Mutations in a nanobody designed against an Enterococcus cecorum ImmA/IrrE family metallo-endopeptidase

Target, the ImmA/IrrE family metallo-endopeptidase: MNKALIDELIEKLVKECGTRDPFKIARQKNIIVLEEPLKEIKGYYNKIKRIQMIHINDELEYFERMFVCAHELGHALLHPNDQTNKLSTYSTVSTLKKEGEANYFATNLIVDGTVMWEIENPTNEQIMNFYGIPREMERFINR

Starting nanobody (VHH), numbered sequentially like the target: QVQLQESGGGLVQAGGSLRLSCAASGNNVSDYNMGWYRQAPGKEREFVAAILIVGIRLYADSVKGRFTISRDNAKNTVYLQMNSLKPEDTAVYYCASDLTDYWGQGTQVTVSS

Modelled complex:
């Protein structure tokens, strides 16, 4: 995983966009976000020609909706031409690496260190509960 | 997959400048994230600079302010302008897209003190 590249991307996005909200960032980068019925699928990213789109299940609750949007935004920015989106989630080794990068991006975009420093030395559980980070994403939290 | 050819490496004195070129064939460079990576002897390949399809330019901390990545869509080429070169910039430099699975030969940059 190219952490240095991803960390620089997050820093640049927050400075340029003035927000960590993945929906607002996507809009500013001309990435279409569609909230629609997707049954069992939480979300996916696709690109048709030069048009980038994030699709989010319209039944997701607030925290999951935010994380799924951030995850797909990671694919839009880091893996714009990856044909292994969530609809084709029958994983290869390459697909697992790219999913890890998208999860790292999403986790560290949403987690805002300024709020967390009000709690002296917070645990990963406290961070995840405060920001609504999925439990399986603990390994992506920067310490 | 985009076929890429690096060029422009060479021997340069510390403080000097060099411009690397990454010529693409097949597909347009503007449709891919494009990046430069480098590998010094005995070290891991590391990120140097990238230009994303959304237009964001990214740099490793070690090269910020000295290196500039750019894209010329008419020539289907990505450039890395390297200024104020240091001996620690000595490496083989590789161009890559977001779909690159295999690295080419790269272009050698050697900075003498």
């Amino acid at each position: 995983m190219n952490k240095a590249l991803i960390d620089e991307l997050i820093e640049k996005l927050v400075k340029e966009c003035g927000t960590r909200d993945p929906f607002k960032i996507a809009r500013q980068k001309n990435i279409i976000v569609l909230e629609e019925p997707l049954k069992e699928i939480k979300g996916y990213y696709n690109k048709i020609k030069r048009i980038q789109m994030i699709h989010i299940n319209d039944e997701l609750e607030y925290f999951e909706r935010m994380f799924v949007c951030a995850h797909e935004l990671g694919h839009a920015l880091l893996h714009p031409n990856d044909q292994t989106n969530k609809l084709s989630t029958y994983s290869t080794v390459s697909t697992l690496k790219k999913e890890g990068e998208a999860n790292y991006f999403a986790t560290n975009l949403i987690v805002d260190g300024t709020v967390m420093w009000e709690i002296e030395n917070p645990t990963n559980e406290q961070i995840m509960n405060f920001y609504g980070i999925p439990r399986e994403m603990e390994r992506f939290i920067n310490r | 997959q985009v076929q890429l050819q690096e060029s422009g490496g060479g021997l340069v004195q510390a403080g000097g400048s060099l411009r690397l070129s990454c010529a693409a064939s097949g597909n347009n460079v503007s449709d891919y994230n494009m990046g430069w990576y480098r590998q010094a002897p005995g070290k891991e390949r590391e990120f140097v600079a990238a230009i994303l399809i959304v237009g964001i330019r990214l740099y490793a901390d070690s090269v910020k302010g000295r290196f500039t990545i750019s894209r010329d869509n008419a020539k289907n080429t990505v450039y890395l302008q390297m200024n104020s070169l240091k001996p620690e910039d000595t490496a083989v430099y590789y161009c890559a897209s977001d779909l690159t699975d295999y690295w080419g030969q790269g272009t050698q940059v050697t900075v003498s003190s």

Binding was never measured; all structures and effects described here were computed predictions.

Round 1. The binder was changed by D31F, at a CDR1 aspartate that only grazed target N81. What followed for predicted binding was a large impairment. The variant could not be placed reliably on the target, and the aspartate's faint contact did not explain so large a loss. The starting design remained the baseline.

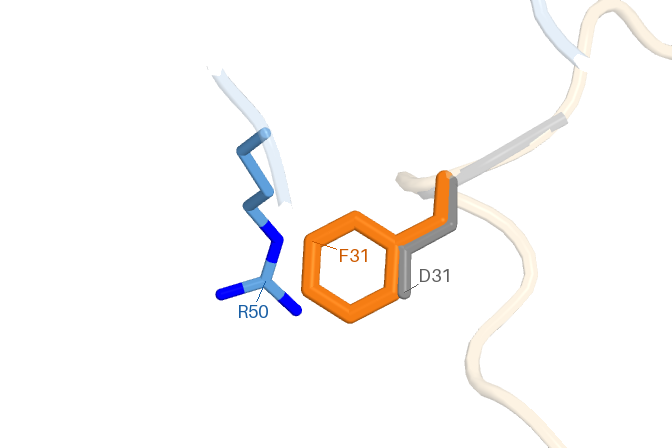
Binder D31F laid onto the baseline pose near target R50, with the old side chain gray, the new one orange and the target blue. These views use one predicted model apiece and draw its polar contacts as dashes; the text counts only contacts that most of the models share.

Round 2. N28Q altered a CDR1 residue with no lasting target contact, and I56K a CDR2 residue resting against target L9 and K12. With both introduced, the model showed much looser binding, and no dependable pose emerged. A lysine beside K12 may have traded hydrophobic packing for charge repulsion, but the two mutations were not separated.

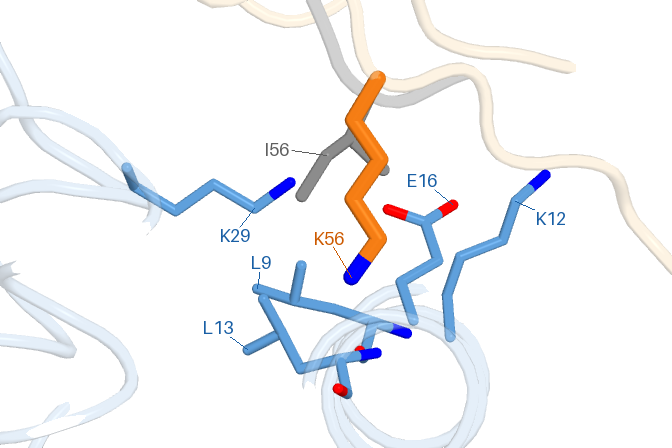
Binder I56K laid onto the baseline pose, with target L9, K12, L13, E16 and K29.

Round 3. I53R replaced a CDR2 residue packed against target P80, while D98S replaced a CDR3 residue that brushed target L78 and K98. The variant was expected to bind far more weakly than the baseline. Its placement was uncertain. Loss of the nonpolar fit against P80 was a plausible cause, although D98S could have contributed.

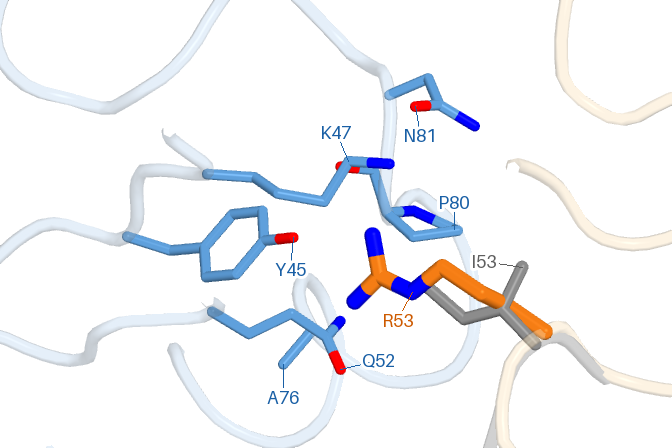
Binder I53R laid onto the baseline pose, with target residues including K47, Q52 and P80.

Round 4. Y59W enlarged a CDR2 aromatic in marginal contact with target E8. Against the baseline, the variant roughly tied on predicted affinity and was not kept. W59 also scarcely reached E8, suggesting a peripheral position. Binder D98 gained a backbone hydrogen bond to target K97, without evident benefit.

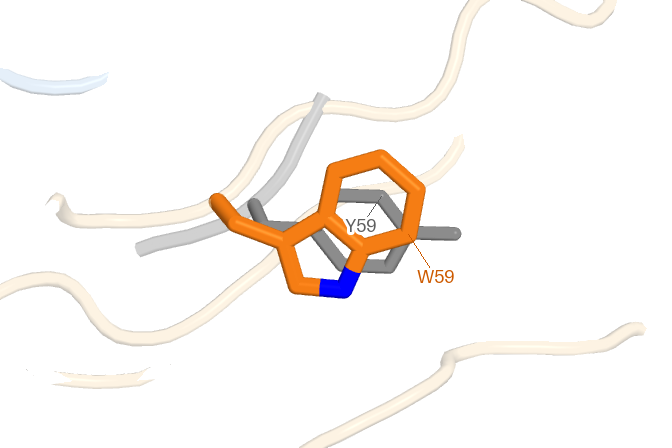
Binder Y59W, with no target residue near enough to be drawn.

Round 5. I56F and Y59R changed the CDR2 residues that lay against target L9 and K12 and skimmed target E8, respectively. Taken together, they appeared to disfavor modelled binding. F56 additionally reached target L13, E16 and K29, while R59 formed no salt bridge with E8. Wider contact thus did not guarantee improvement; the ring may have fitted poorly, but its effect was not isolated.

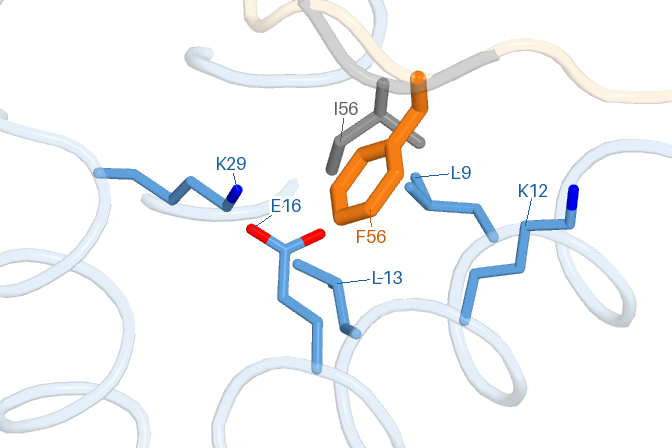
Binder I56F with target L9, K12, L13, E16 and K29.

Round 6. D31S placed a small, neutral side chain at the CDR1 position that grazed target N81. It was a large loss for predicted binding. The binder shifted, and S31 made a backbone hydrogen bond to target R139. Since serine and phenylalanine both fared badly, the missing carboxylate seemed a likelier cause than size.

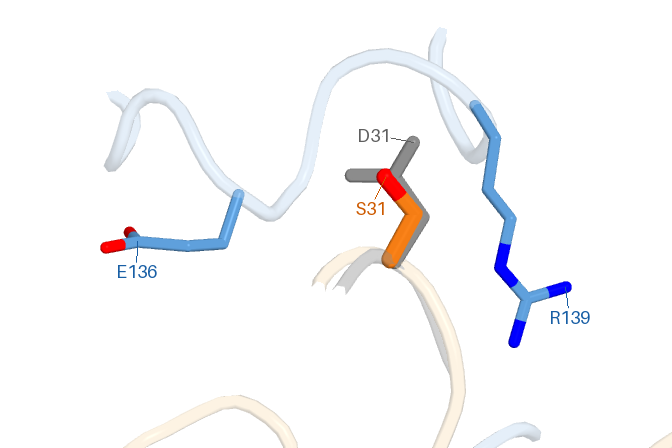
Binder D31S with target E136 and R139, the old binder laid onto the new pose.

Round 7. The binder was changed by I56M, at the contact with target L9 and K12, and by D98S, at the light contact with target L78 and K98. Severe impairment of computed binding followed, with no well-defined complex. Flexible methionine may have replaced branched isoleucine poorly, though D98S again prevented a clear attribution.

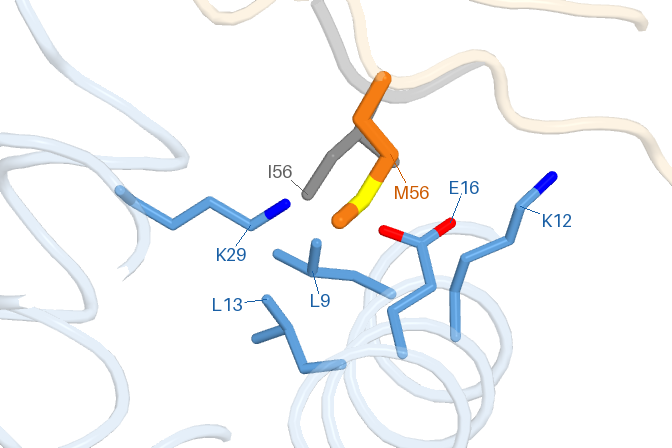
Binder I56M laid onto the baseline pose, with target L9, K12, L13, E16 and K29.

Round 8. D98Y put an aromatic ring at the CDR3 position that brushed target L78 and K98. On its introduction, predicted binding held about steady, and the baseline was retained. Y98 packed against target L5. The aspartate therefore seemed dispensable, which pointed tentatively to the mutations at binder I53 and I56 in rounds 3 and 7.

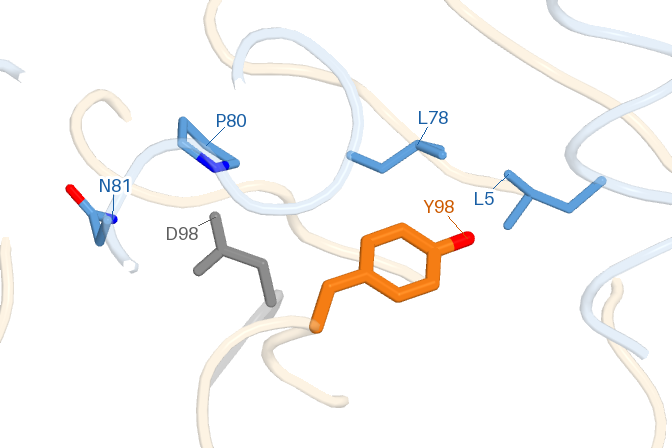
Binder D98Y with target L5, L78, P80 and N81.

Round 9. L58F enlarged a CDR2 leucine seated against the helical target residues L5, E8 and L9. The variant was predicted to bind much more weakly than the baseline. No trustworthy contacts could be assigned. The helix surface presumably suited the shape of leucine, so that hydrophobicity alone was insufficient.

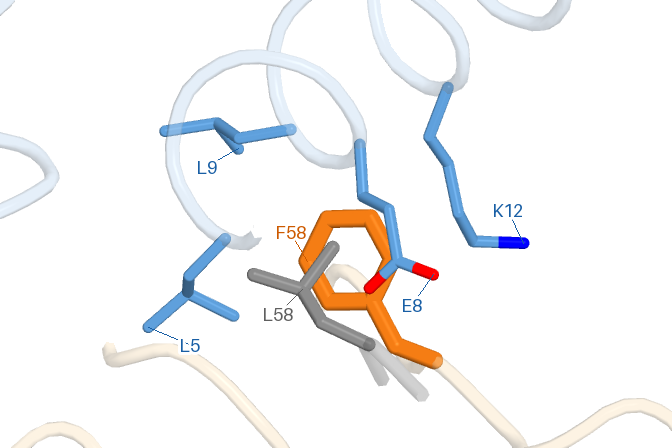
Binder L58F with target L5, E8, L9 and K12.

Round 10. S30V changed a CDR1 residue lacking a stable target contact, and L58P changed the leucine lying on target L5, E8 and L9. Against the baseline, the variant lost heavily on modelled affinity and had no settled pose. Proline probably removed leucine's packing and may have distorted the backbone, although a role for S30V was not excluded.

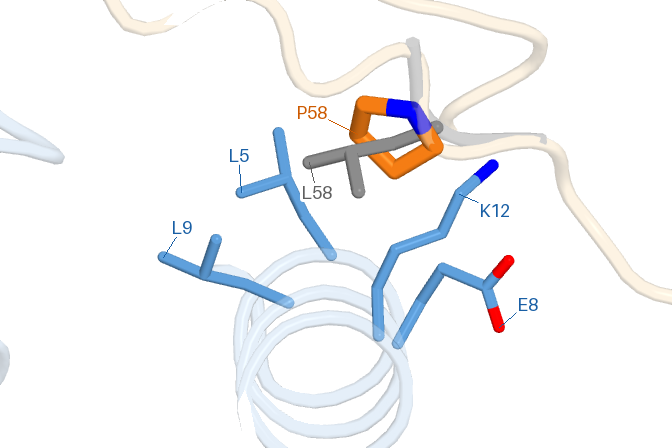
Binder L58P laid onto the baseline pose, with target L5, E8, L9 and K12.

Round 11. I53L exchanged the CDR2 residue on target P80 for its isomer. Taken on its own, it appeared to disfavor predicted binding strongly, and the binding mode became uncertain. Because size and hydrophobicity were preserved, the particular branching of isoleucine probably mattered, either for meeting P80 or for shaping the loop.

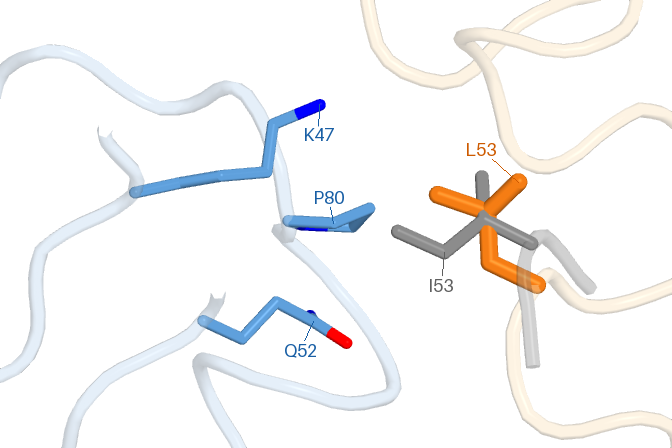
Binder I53L laid onto the baseline pose, with target K47, Q52 and P80.

Round 12. Y59H put a smaller ring at the CDR2 position skimming target E8. It was essentially binding-neutral in the model and was not adopted. H59 stayed in marginal contact with E8, as tyrosine and tryptophan had, consistent with a side chain that contributed little to the interface.

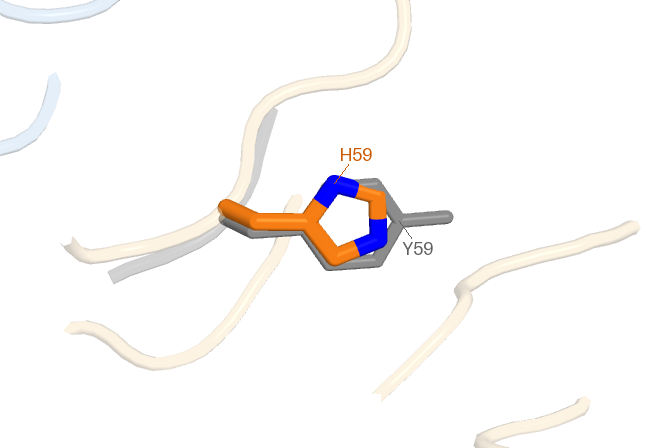
Binder Y59H, with no target residue near enough to be drawn.

Round 13. The binder was changed by D31P, at the faint CDR1 contact with target N81. The predicted consequence was greatly impaired binding, without a reliable pose. Three very different replacements had now fared poorly, suggesting a specific need for aspartate's charge or its influence on the loop.

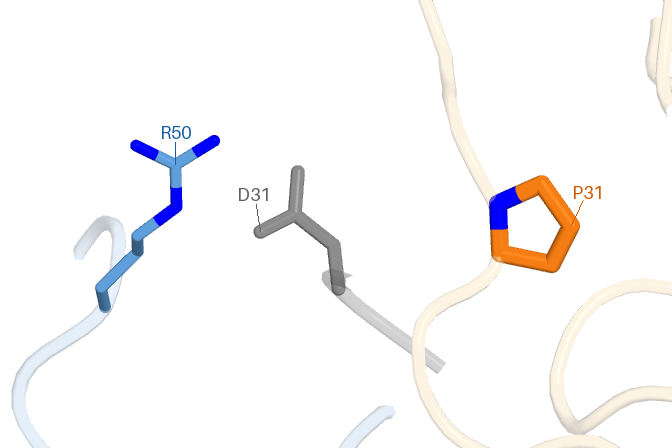
Binder D31P laid onto the baseline pose, with target R50.

Round 14. N28S shortened a CDR1 residue with no persistent target contact, and R57T replaced a CDR2 arginine that just reached target K12. With both introduced, the model showed tighter binding, and the variant became the baseline. T57 made a backbone hydrogen bond to K12, S28 still had no steady partner, and binder F47 lost its packing against target A4. Removing a positive charge near K12 may have let the backbone approach, but neither mutation was tested alone.

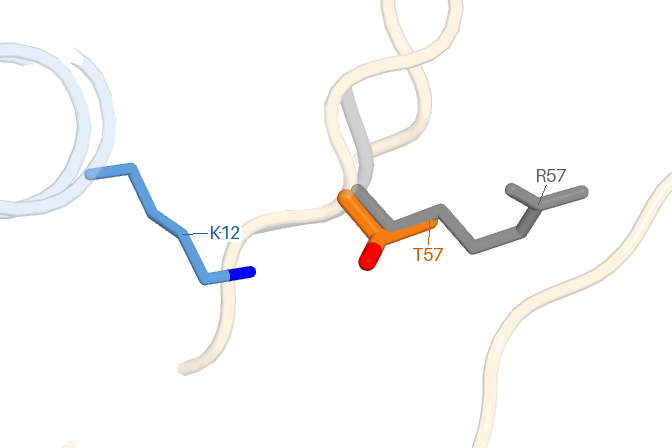
Binder R57T with target K12.

Round 15. I56T and L58N made two CDR2 residues polar. In the new baseline, I56 lay against target L9, K12, L13 and K29, and L58 against target L5, E8, L9 and K12. The variant was expected to show far weaker binding and was discarded. No credible pose remained, probably because shorter polar groups covered the target's leucines poorly.

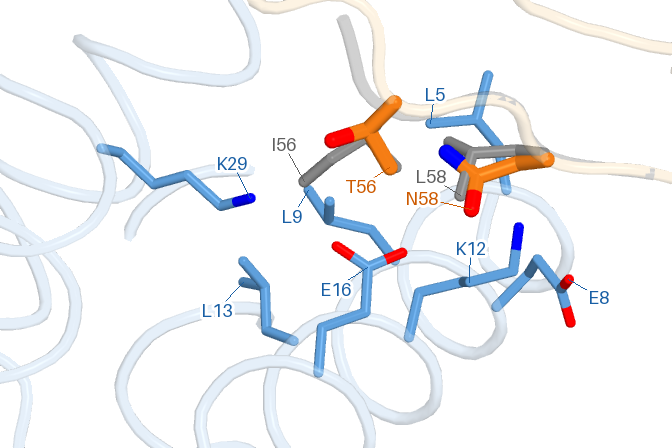
Binder I56T and L58N laid onto the baseline pose, with target residues including L5, L9, K12 and L13.

Round 16. Y32N replaced a CDR1 tyrosine that lightly touched target N81. Against the baseline, the variant won on predicted affinity and was kept. N32 formed a hydrogen bond to N81, while binder D98 lost its own bond to that residue. Binder Y37 gained a hydrogen bond to target N2, binder F47 regained target A4, and binder L99 packed against target L78. The compact amide may have paired better with N81 and allowed closer seating overall.

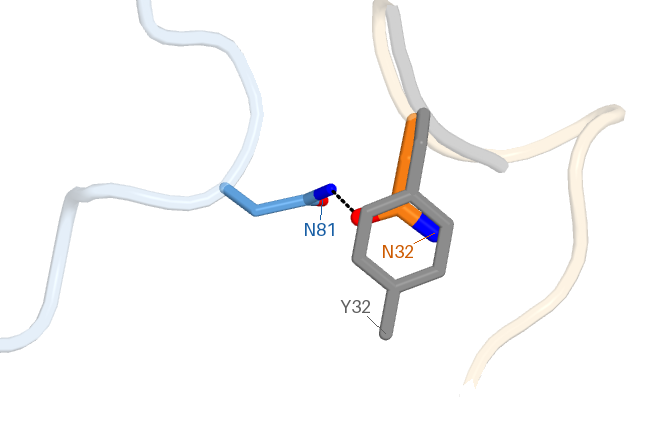
Binder Y32N with target N81.

The best design carried N28S, Y32N and R57T. It had a confidently modelled interface and was predicted to bind far better than the starting nanobody.

Final sequence: QVQLQESGGGLVQAGGSLRLSCAASGNSVSDNNMGWYRQAPGKEREFVAAILIVGITLYADSVKGRFTISRDNAKNTVYLQMNSLKPEDTAVYYCASDLTDYWGQGTQVTVSS

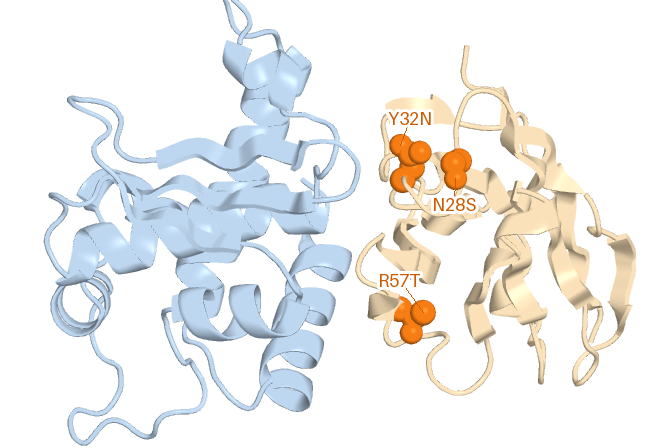
The final complex, with the target pale blue, the binder pale orange and the side chains of N28S, Y32N and R57T as orange spheres.

Overall, the predictions favored aliphatic CDR2 side chains of specific shape: binder I56 and L58 on the target helix around L9 and K12, and binder I53 on target P80. Binder F47, L52, V54 and L99 extended this nonpolar cover across target A4, L5, L9, L77 and L78. Around it, the favored design used short polar residues, with binder N32 bonding to target N81, binder N33 to the backbone of target L77 and L78, and binder T57 making a backbone bond to target K12. Complementary charges completed the interface: binder D31 with target R50, binder K64 with target E8 and E11, and binder D101 with target K98. Of these charges only D31 was varied, and its final salt bridge offered a possible reason for its sensitivity.

The predictions argued against replacing binder D31 and against even conservative changes at I53 or L58. Every variant altering I56 also fared worse, though always alongside a second mutation. Binder positions 59 and 98 tolerated aromatic substitutions but gained nothing from them.